Target, the divalent-cation tolerance protein CutA from an unclassified Polynucleobacter: MSKICLLITTFPSAEEAQVFGKLVVGNHLAACIQIQAPCTSIYQWEGVLETTQEYPVHIKTASSNKEALKKFIREHHSYEVPEIVCIDVDDVDTTYAEWVVNQTNKENKK

Starting nanobody (VHH): QVQLQESGGGLVQAGGSLRLSCAASGSISSSGITGWYRQAPGKQREFVAISDDENALYAGSVKGRFTISRDNAKNTVYLQMNSLEPEDTAVYYCNVFQDNESYWGQGTQVTVSA

Predicted complex (target, then binder):
């Protein structure tokens, strides 16, 4: 089992992504949120072909937090059906992986 | 284990205000994440507001009209709802997320008449 995972989701604005990121990092659900440049998303929604601008975010967290982070996003995201894609990290620098795990350890909050 | 009970719902005319309260039976952590959701008849539950002590995020449809807050001494979360519209009619649910657990209240009905 890999030590860390990468979770990908999107937001309709950089502001929303930033506030969301502060919440998950501050709660130690994630070590880092990296807000990407905006992208154009094209998809069908309720029978309508949509073209929208979105802000992808890359979230690094400990594998032990993966299910909690997914649950949090599903329940607290502004979208009805948010993108929640997890990638288990097969190969990662040991020092970086340890940092991610330590940042998501709630014992370190104090 | 945290148990949540919402109150403060009711019937109000459009343009009016209501303040919802959510009392917690257990302690809400200072870093805990609190939120409000709502569900109108025949619709999916939708996000309204989420916050910790420092940050708040609102659904676009309520931004500028609703304010989430909390009183950690009373273990209570609030939702101040101003400039209410008929489209705000729903059952409102309180949520607390802490220690990787999500806790939900039973809901309080808000009805906004035209």
């Amino acid at each position: 089992m890999s030590k860390i995972c990468l979770l990908i989701t999107t937001f309709p604005s950089a502001e929303e992504a930033q506030v969301f990121g502060k919440l998950v990092v501050g709660n130690h659900l994630a070590a880092c949120i990296q807000i990407q440049a905006p992208c154009t998303s094209i998809y069908q929604w309720e029978g309508v072909l949509e073209t929208t601008q979105e802000y992808p975010v890359h979230i690094k967290t400990a594998s032990s937090n993966k299910e909690a982070l997914k649950k949090f996003i599903r329940e607290h995201h502004s979208y009805e059906v948010p993108e929640i894609v997890c990638i288990d990290v097969d190969d990662v620098d040991t020092t970086y992986a340890e940092w991610v795990v330590n940042q998501t350890n709630k014992e370190n909050k104090k | 284990q945290v148990q949540l009970q919402e109150s403060g719902g009711g019937l109000v005319q459009a343009g009016g205000s209501l303040r919802l309260s959510c009392a917690a039976s257990g302690s809400i952590s200072s870093s805990g994440i609190t939120g409000w959701y709502r569900q109108a008849p025949g619709k999916q539950r939708e996000f309204v507001a989420i916050s910790d002590d420092e940050n708040a995020l609102y659904a676009g449809s309520v931004k500028g009209r609703f304010t989430i807050s909390r009183d950690n001494a009373k273990n209570t979360v609030y939702l101040q709802m101003n400039s209410l519209e008929p489209e705000d009619t729903a059952v409102y649910y309180c949520n607390v997320f802490q220690d990787n657990e999500s806790y939900w209240g039973q809901g309080t009905q808000v009805t906004v008449s035209a």

The site comprised the target's helical stretches around E15–N27 and A68–H76, with neighbouring loops. Nonpolar target residues V19, L23, L29 and F72 lay among polar and charged ones. Numbering is sequential along each chain rather than by an antibody scheme, and all replacements were in the nanobody. The structures and all effects on binding were computed, not measured in a laboratory.

## Variant 1

S29I changed a CDR1 serine that grazed target K109, and F97I a CDR3 ring resting against target L29, F72 and H76. The modelled interaction got weaker. The nanobody moved, I29 found no stable partner, and I97 lost target L29, perhaps lacking the ring's reach.

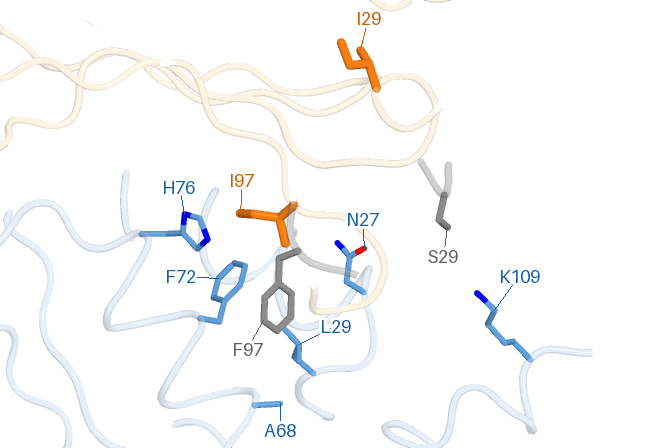
F97I and S29I near target L29, F72, H76 and K109, with old side chains gray, new ones orange and target residues blue. Each close-up shows one of several predicted models, with close polar atoms joined by dashes; a bond that most other predictions lack is treated as absent in the text.

## Variant 2

N55K and A56L altered CDR2 residues that touched target K22 and brushed V19, respectively, while S102Y replaced a CDR3 hydrogen-bond partner of target E75. The variant came out behind in the prediction. It could not be placed reliably, so repulsion between the new lysine and target K22 was only one possible cause.

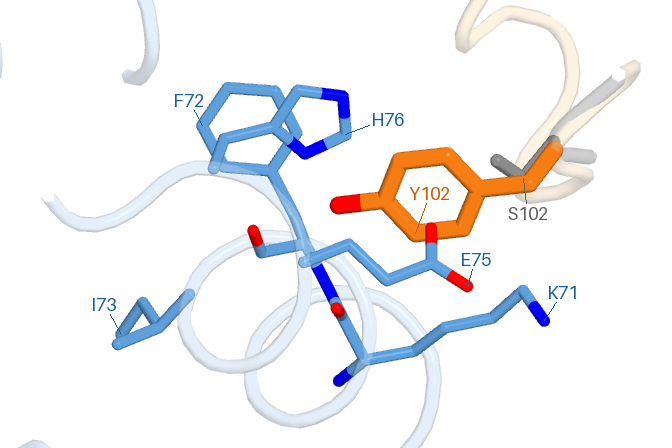
S102Y laid onto the earlier design's pose, near target K71, E75 and H76.

## Variant 3

S29Y alone replaced the serine at the fringe of target K109. Computed binding went up, and this became the running best. Y29 lay against target K110, probably because its long, flat side chain could reach the lysine. Framework residues Y37 and Q44 also gained hydrogen bonds to target H76 and E80.

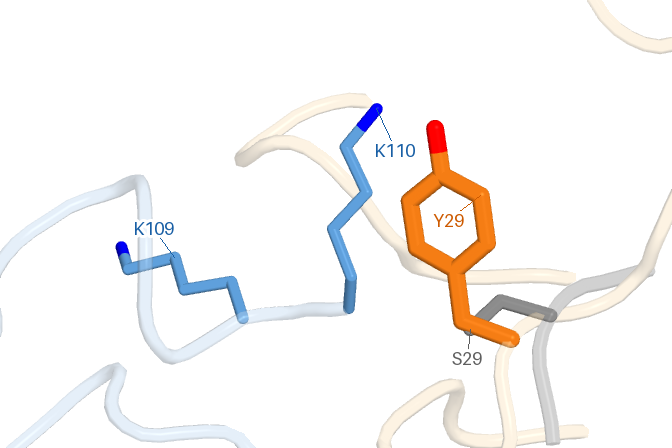
S29Y with target K109 and K110.

## Variant 4

N55I changed the neighbour of target K22, and S102A removed the hydroxyl bonded to target E75. The variant was predicted to bind far worse. I55 only skimmed K22, A102 touched E75 without bonding, and nanobody S31, Y37 and Q44 lost hydrogen bonds. Weakened polar anchoring plausibly contributed, though neither replacement was isolated.

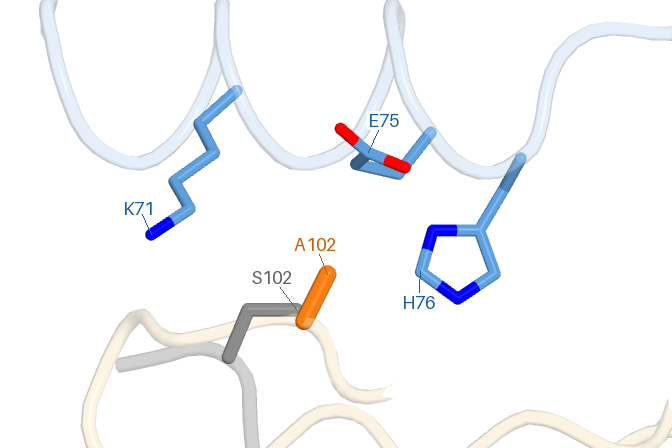
S102A with target K71, E75 and H76.

## Variant 5

Y29L exchanged the ring beside target K110 for a branched aliphatic side chain. By the model, this variant was less likely to bind. The leucine made no lasting contact, suggesting that hydrophobicity could not substitute for tyrosine's length and polar tip.

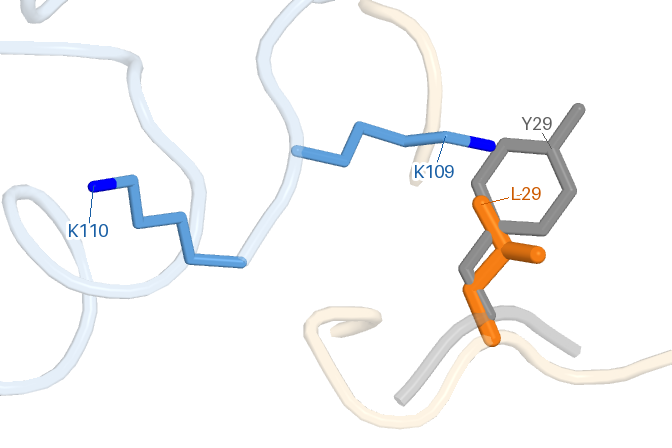
Y29L with target K109 and K110.

## Variant 6

S31N replaced a CDR1 serine that bonded to target N27 through backbone and to the backbone of target K109; N55Y changed the residue against target K22. Computed binding went down. N31 kept the N27 bond and added packing there but lost K109, while Y55 stayed against K22. The lost bond may have outweighed the added packing.

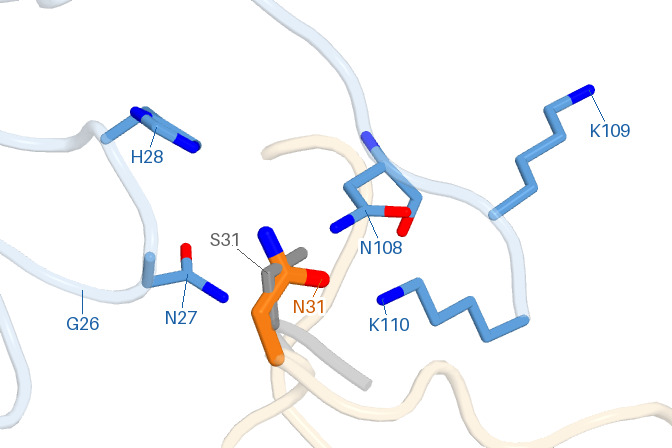
S31N with target G26, N27, N108 and K109.

## Variant 7

S51A removed a CDR2 hydroxyl from a residue marginally touching target L23. Predicted binding was about the same, and the running best stood. Alanine was equally peripheral, suggesting the hydroxyl mattered little, although nanobody N95 lost its hold on target H76.

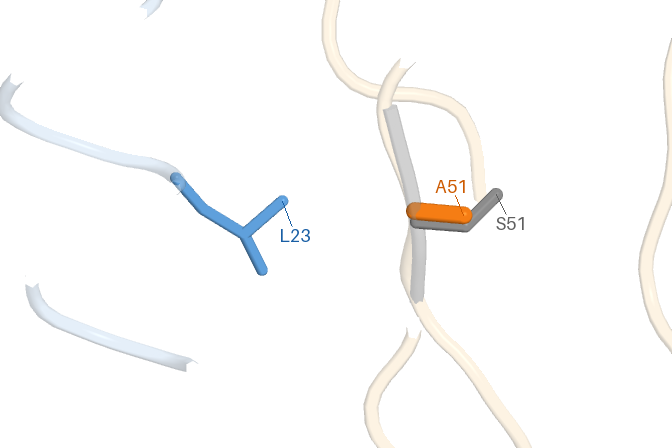
S51A with target L23.

## Variant 8

S30D put a negative charge on a CDR1 residue that grazed target K110. The modelled interaction was essentially unchanged, and the replacement was not kept. Aspartate formed no salt bridge, so a nearby opposite charge was apparently not enough.

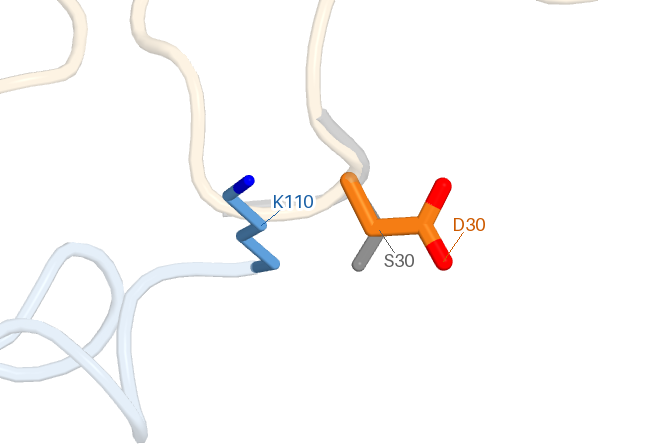
S30D with target K110.

## Variant 9

I33F enlarged a CDR1 residue nestled against target L23, N27 and F72. In CDR2, D52V changed a neighbour of target L23, and L57E one of target E16 and V19. The variant fell far behind in the prediction. No dependable placement emerged; crowding at 33 and repulsion between the new glutamate and target E16 were both plausible.

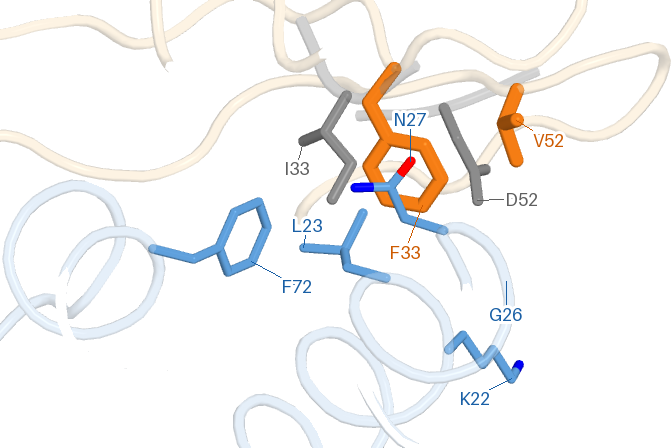
I33F and D52V with target L23, N27 and F72.

## Variant 10

S51G trimmed the serine at the edge of target L23, and F97W enlarged the ring now touching target L29 and F72. The modelled interaction got stronger, and both were carried forward. W97 kept those partners and reached target A68, K71 and H76, while G51 remained peripheral. The broader indole probably covered this patch better, though a contribution from glycine could not be excluded.

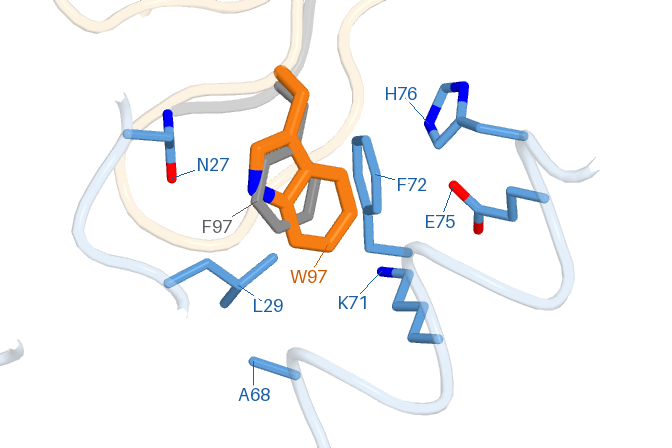
F97W with target L29, A68, K71, F72 and H76.

## Variant 11

S31N and N55Y were combined with L57T. S31 had bonded to target N27, K109 and K110, N55 had touched target K22, and L57 target E16 and V19. This variant was predicted to bind better and became the running best. N31 kept the N27 bond and traded the lysines for hydrogen bonds to target N108 and the G26 backbone; Y55 stayed against K22. T57 retained V19 and bonded to target E15, its methyl and hydroxyl seemingly suiting this mixed surface. The contrast with variant 6 could have reflected T57, the intervening G51 and W97, or both.

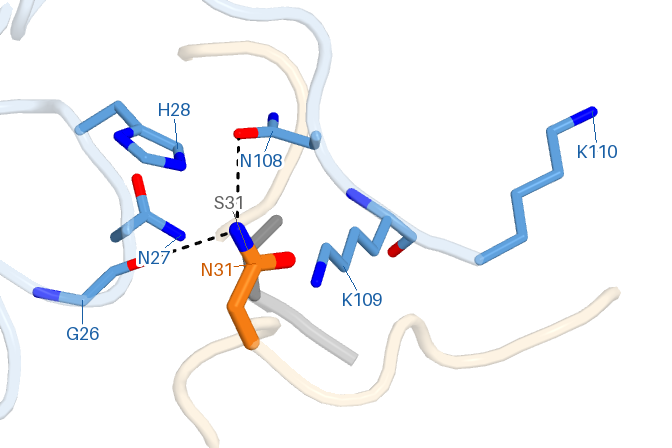
S31N with target G26, N27 and N108.

## Variant 12

D52E lengthened the acidic residue against target L23 by one methylene. Computed binding went down sharply. With no reliable complex, contacts could not explain this, but the charge was unchanged, pointing to a constraint on length or loop geometry.

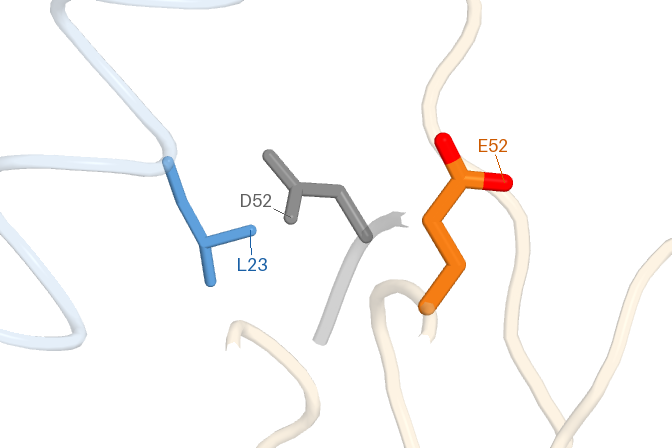
D52E with target L23.

## Variant 13

I33P replaced the isoleucine against target L23, N27 and F72; A56T a residue brushing target E15 and V19; and N95D a CDR3 partner of target H76. The modelled interaction got much weaker. The nanobody repositioned, P33 kept only N27, and T56 had no steady partner. D95 still bonded to H76, but nanobody N31 lost its bonds to target G26 and N27. Proline may have both reduced packing and distorted CDR1.

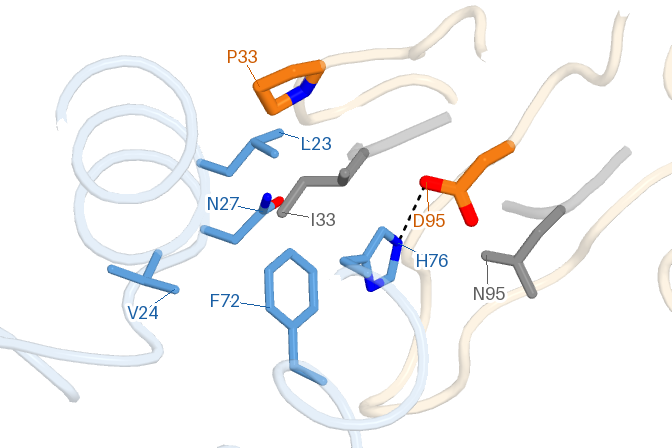
I33P and N95D with target L23, N27, F72 and H76.

## Variant 14

Y29F removed the hydroxyl from a ring now lying along target N108, K109 and K110, and S102T added a methyl to the partner of target E75. The pair came out behind in the prediction. T102 bonded to both E75 and target H76, whereas F29 lost regular contact. This suggested that the tyrosine hydroxyl helped seat the ring, although S102T may also have cost something.

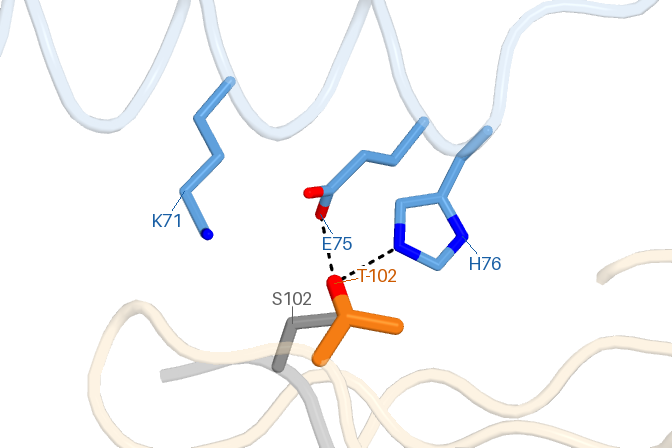
S102T with target K71, E75 and H76.

## Variant 15

N31R replaced the asparagine bonded to target G26, N27 and N108, and N100S shortened a CDR3 residue against target A68. The model rated this variant less likely to bind. R31 touched G26 and target H28 but kept only the N27 bond, while S100 made glancing contacts. Arginine was perhaps too long to reproduce the amide's bonds.

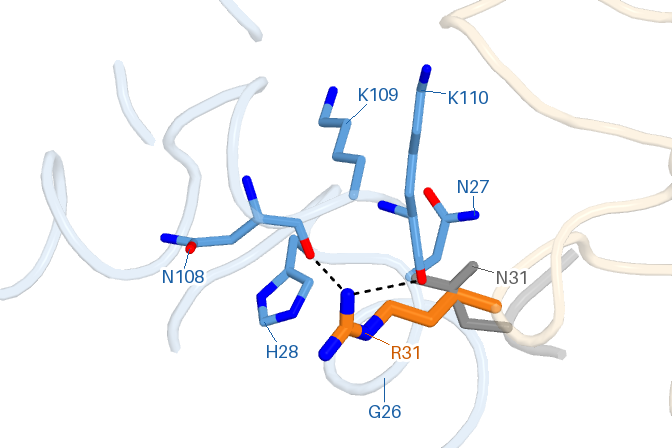
N31R with target G26, N27, H28 and N108.

## Variant 16

I33L moved the branch point of the side chain against target L23, N27 and F72. The variant was predicted to bind much worse. Leucine kept the same neighbours, but nanobody I50, T57 and N95 lost contacts with target L23, E15 and H76, respectively. Isoleucine's exact shape therefore appeared to help seat the wider interface.

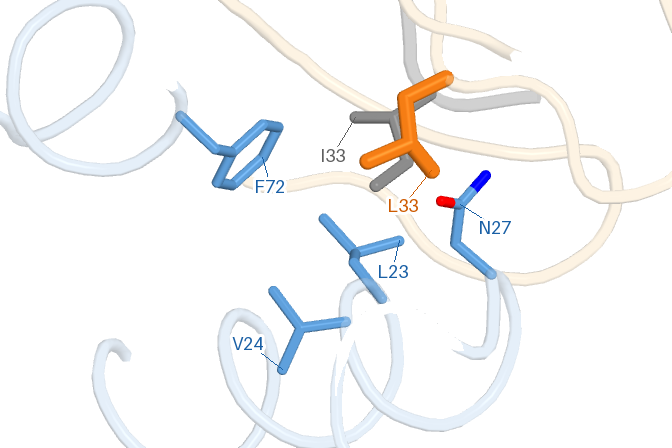
I33L with target L23, N27 and F72.

## Variant 17

I33L was paired with D52G; both original residues touched target L23, and I33 also met target N27 and F72. Computed binding fell steeply. The nanobody settled differently, neither position held L23, and nanobody N31 lost its bonds to target G26 and N27. Removing the aspartate evidently did not make leucine acceptable, despite a new salt bridge from nanobody E101 to target K71.

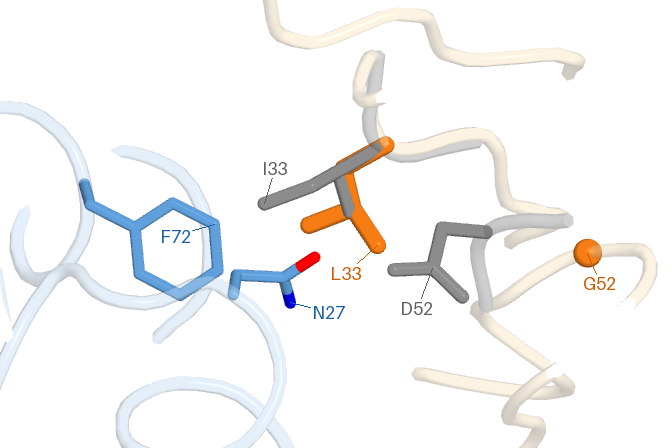
I33L and D52G, with the old binder laid onto the new pose, near target N27 and F72.

## Final design and site preferences

The overall best was variant 11, carrying S29Y, S31N, S51G, N55Y, L57T and F97W. It was predicted to bind far better than the starting nanobody, with a confidently modelled interface.

Final sequence: QVQLQESGGGLVQAGGSLRLSCAASGSIYSNGITGWYRQAPGKQREFVAIGDDEYATYAGSVKGRFTISRDNAKNTVYLQMNSLEPEDTAVYYCNVWQDNESYWGQGTQVTVSA

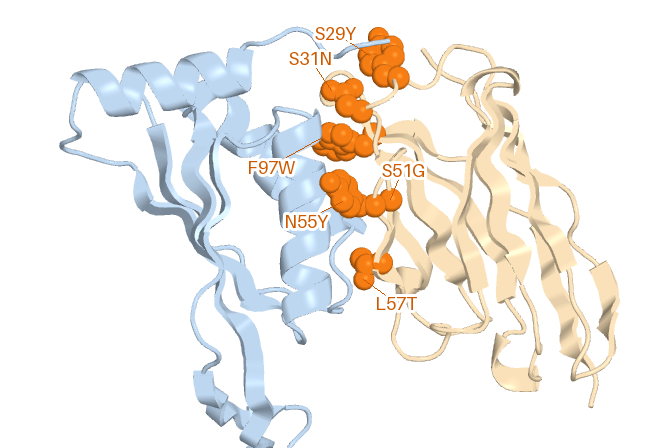
The whole final complex, with the target pale blue, the binder pale orange and side chains differing from the start as orange spheres.

The predictions favored a closely fitted nonpolar core: nanobody I33 and I50 against target L23 and F72, a short D52 beside L23, and a broad aromatic at 97 spanning target L29, A68, K71, F72 and H76. Around it, they favored tyrosine at 29 along target N108–K110 and, in combination, asparagine at 31 near target G26, N27 and N108, tyrosine at 55 against target K22, and threonine at 57 by target E15 and V19. Polar anchors were retained from nanobody N95, S102, Q44 and K63 to target H76, E75, E80 and E15, respectively.

The changes to avoid, by the model, were even the conservative I33L and D52E, and wholly nonpolar residues at 29. Replacements of S102 also fared poorly, though only ever in combination, while positions 30 and 51 tolerated small changes.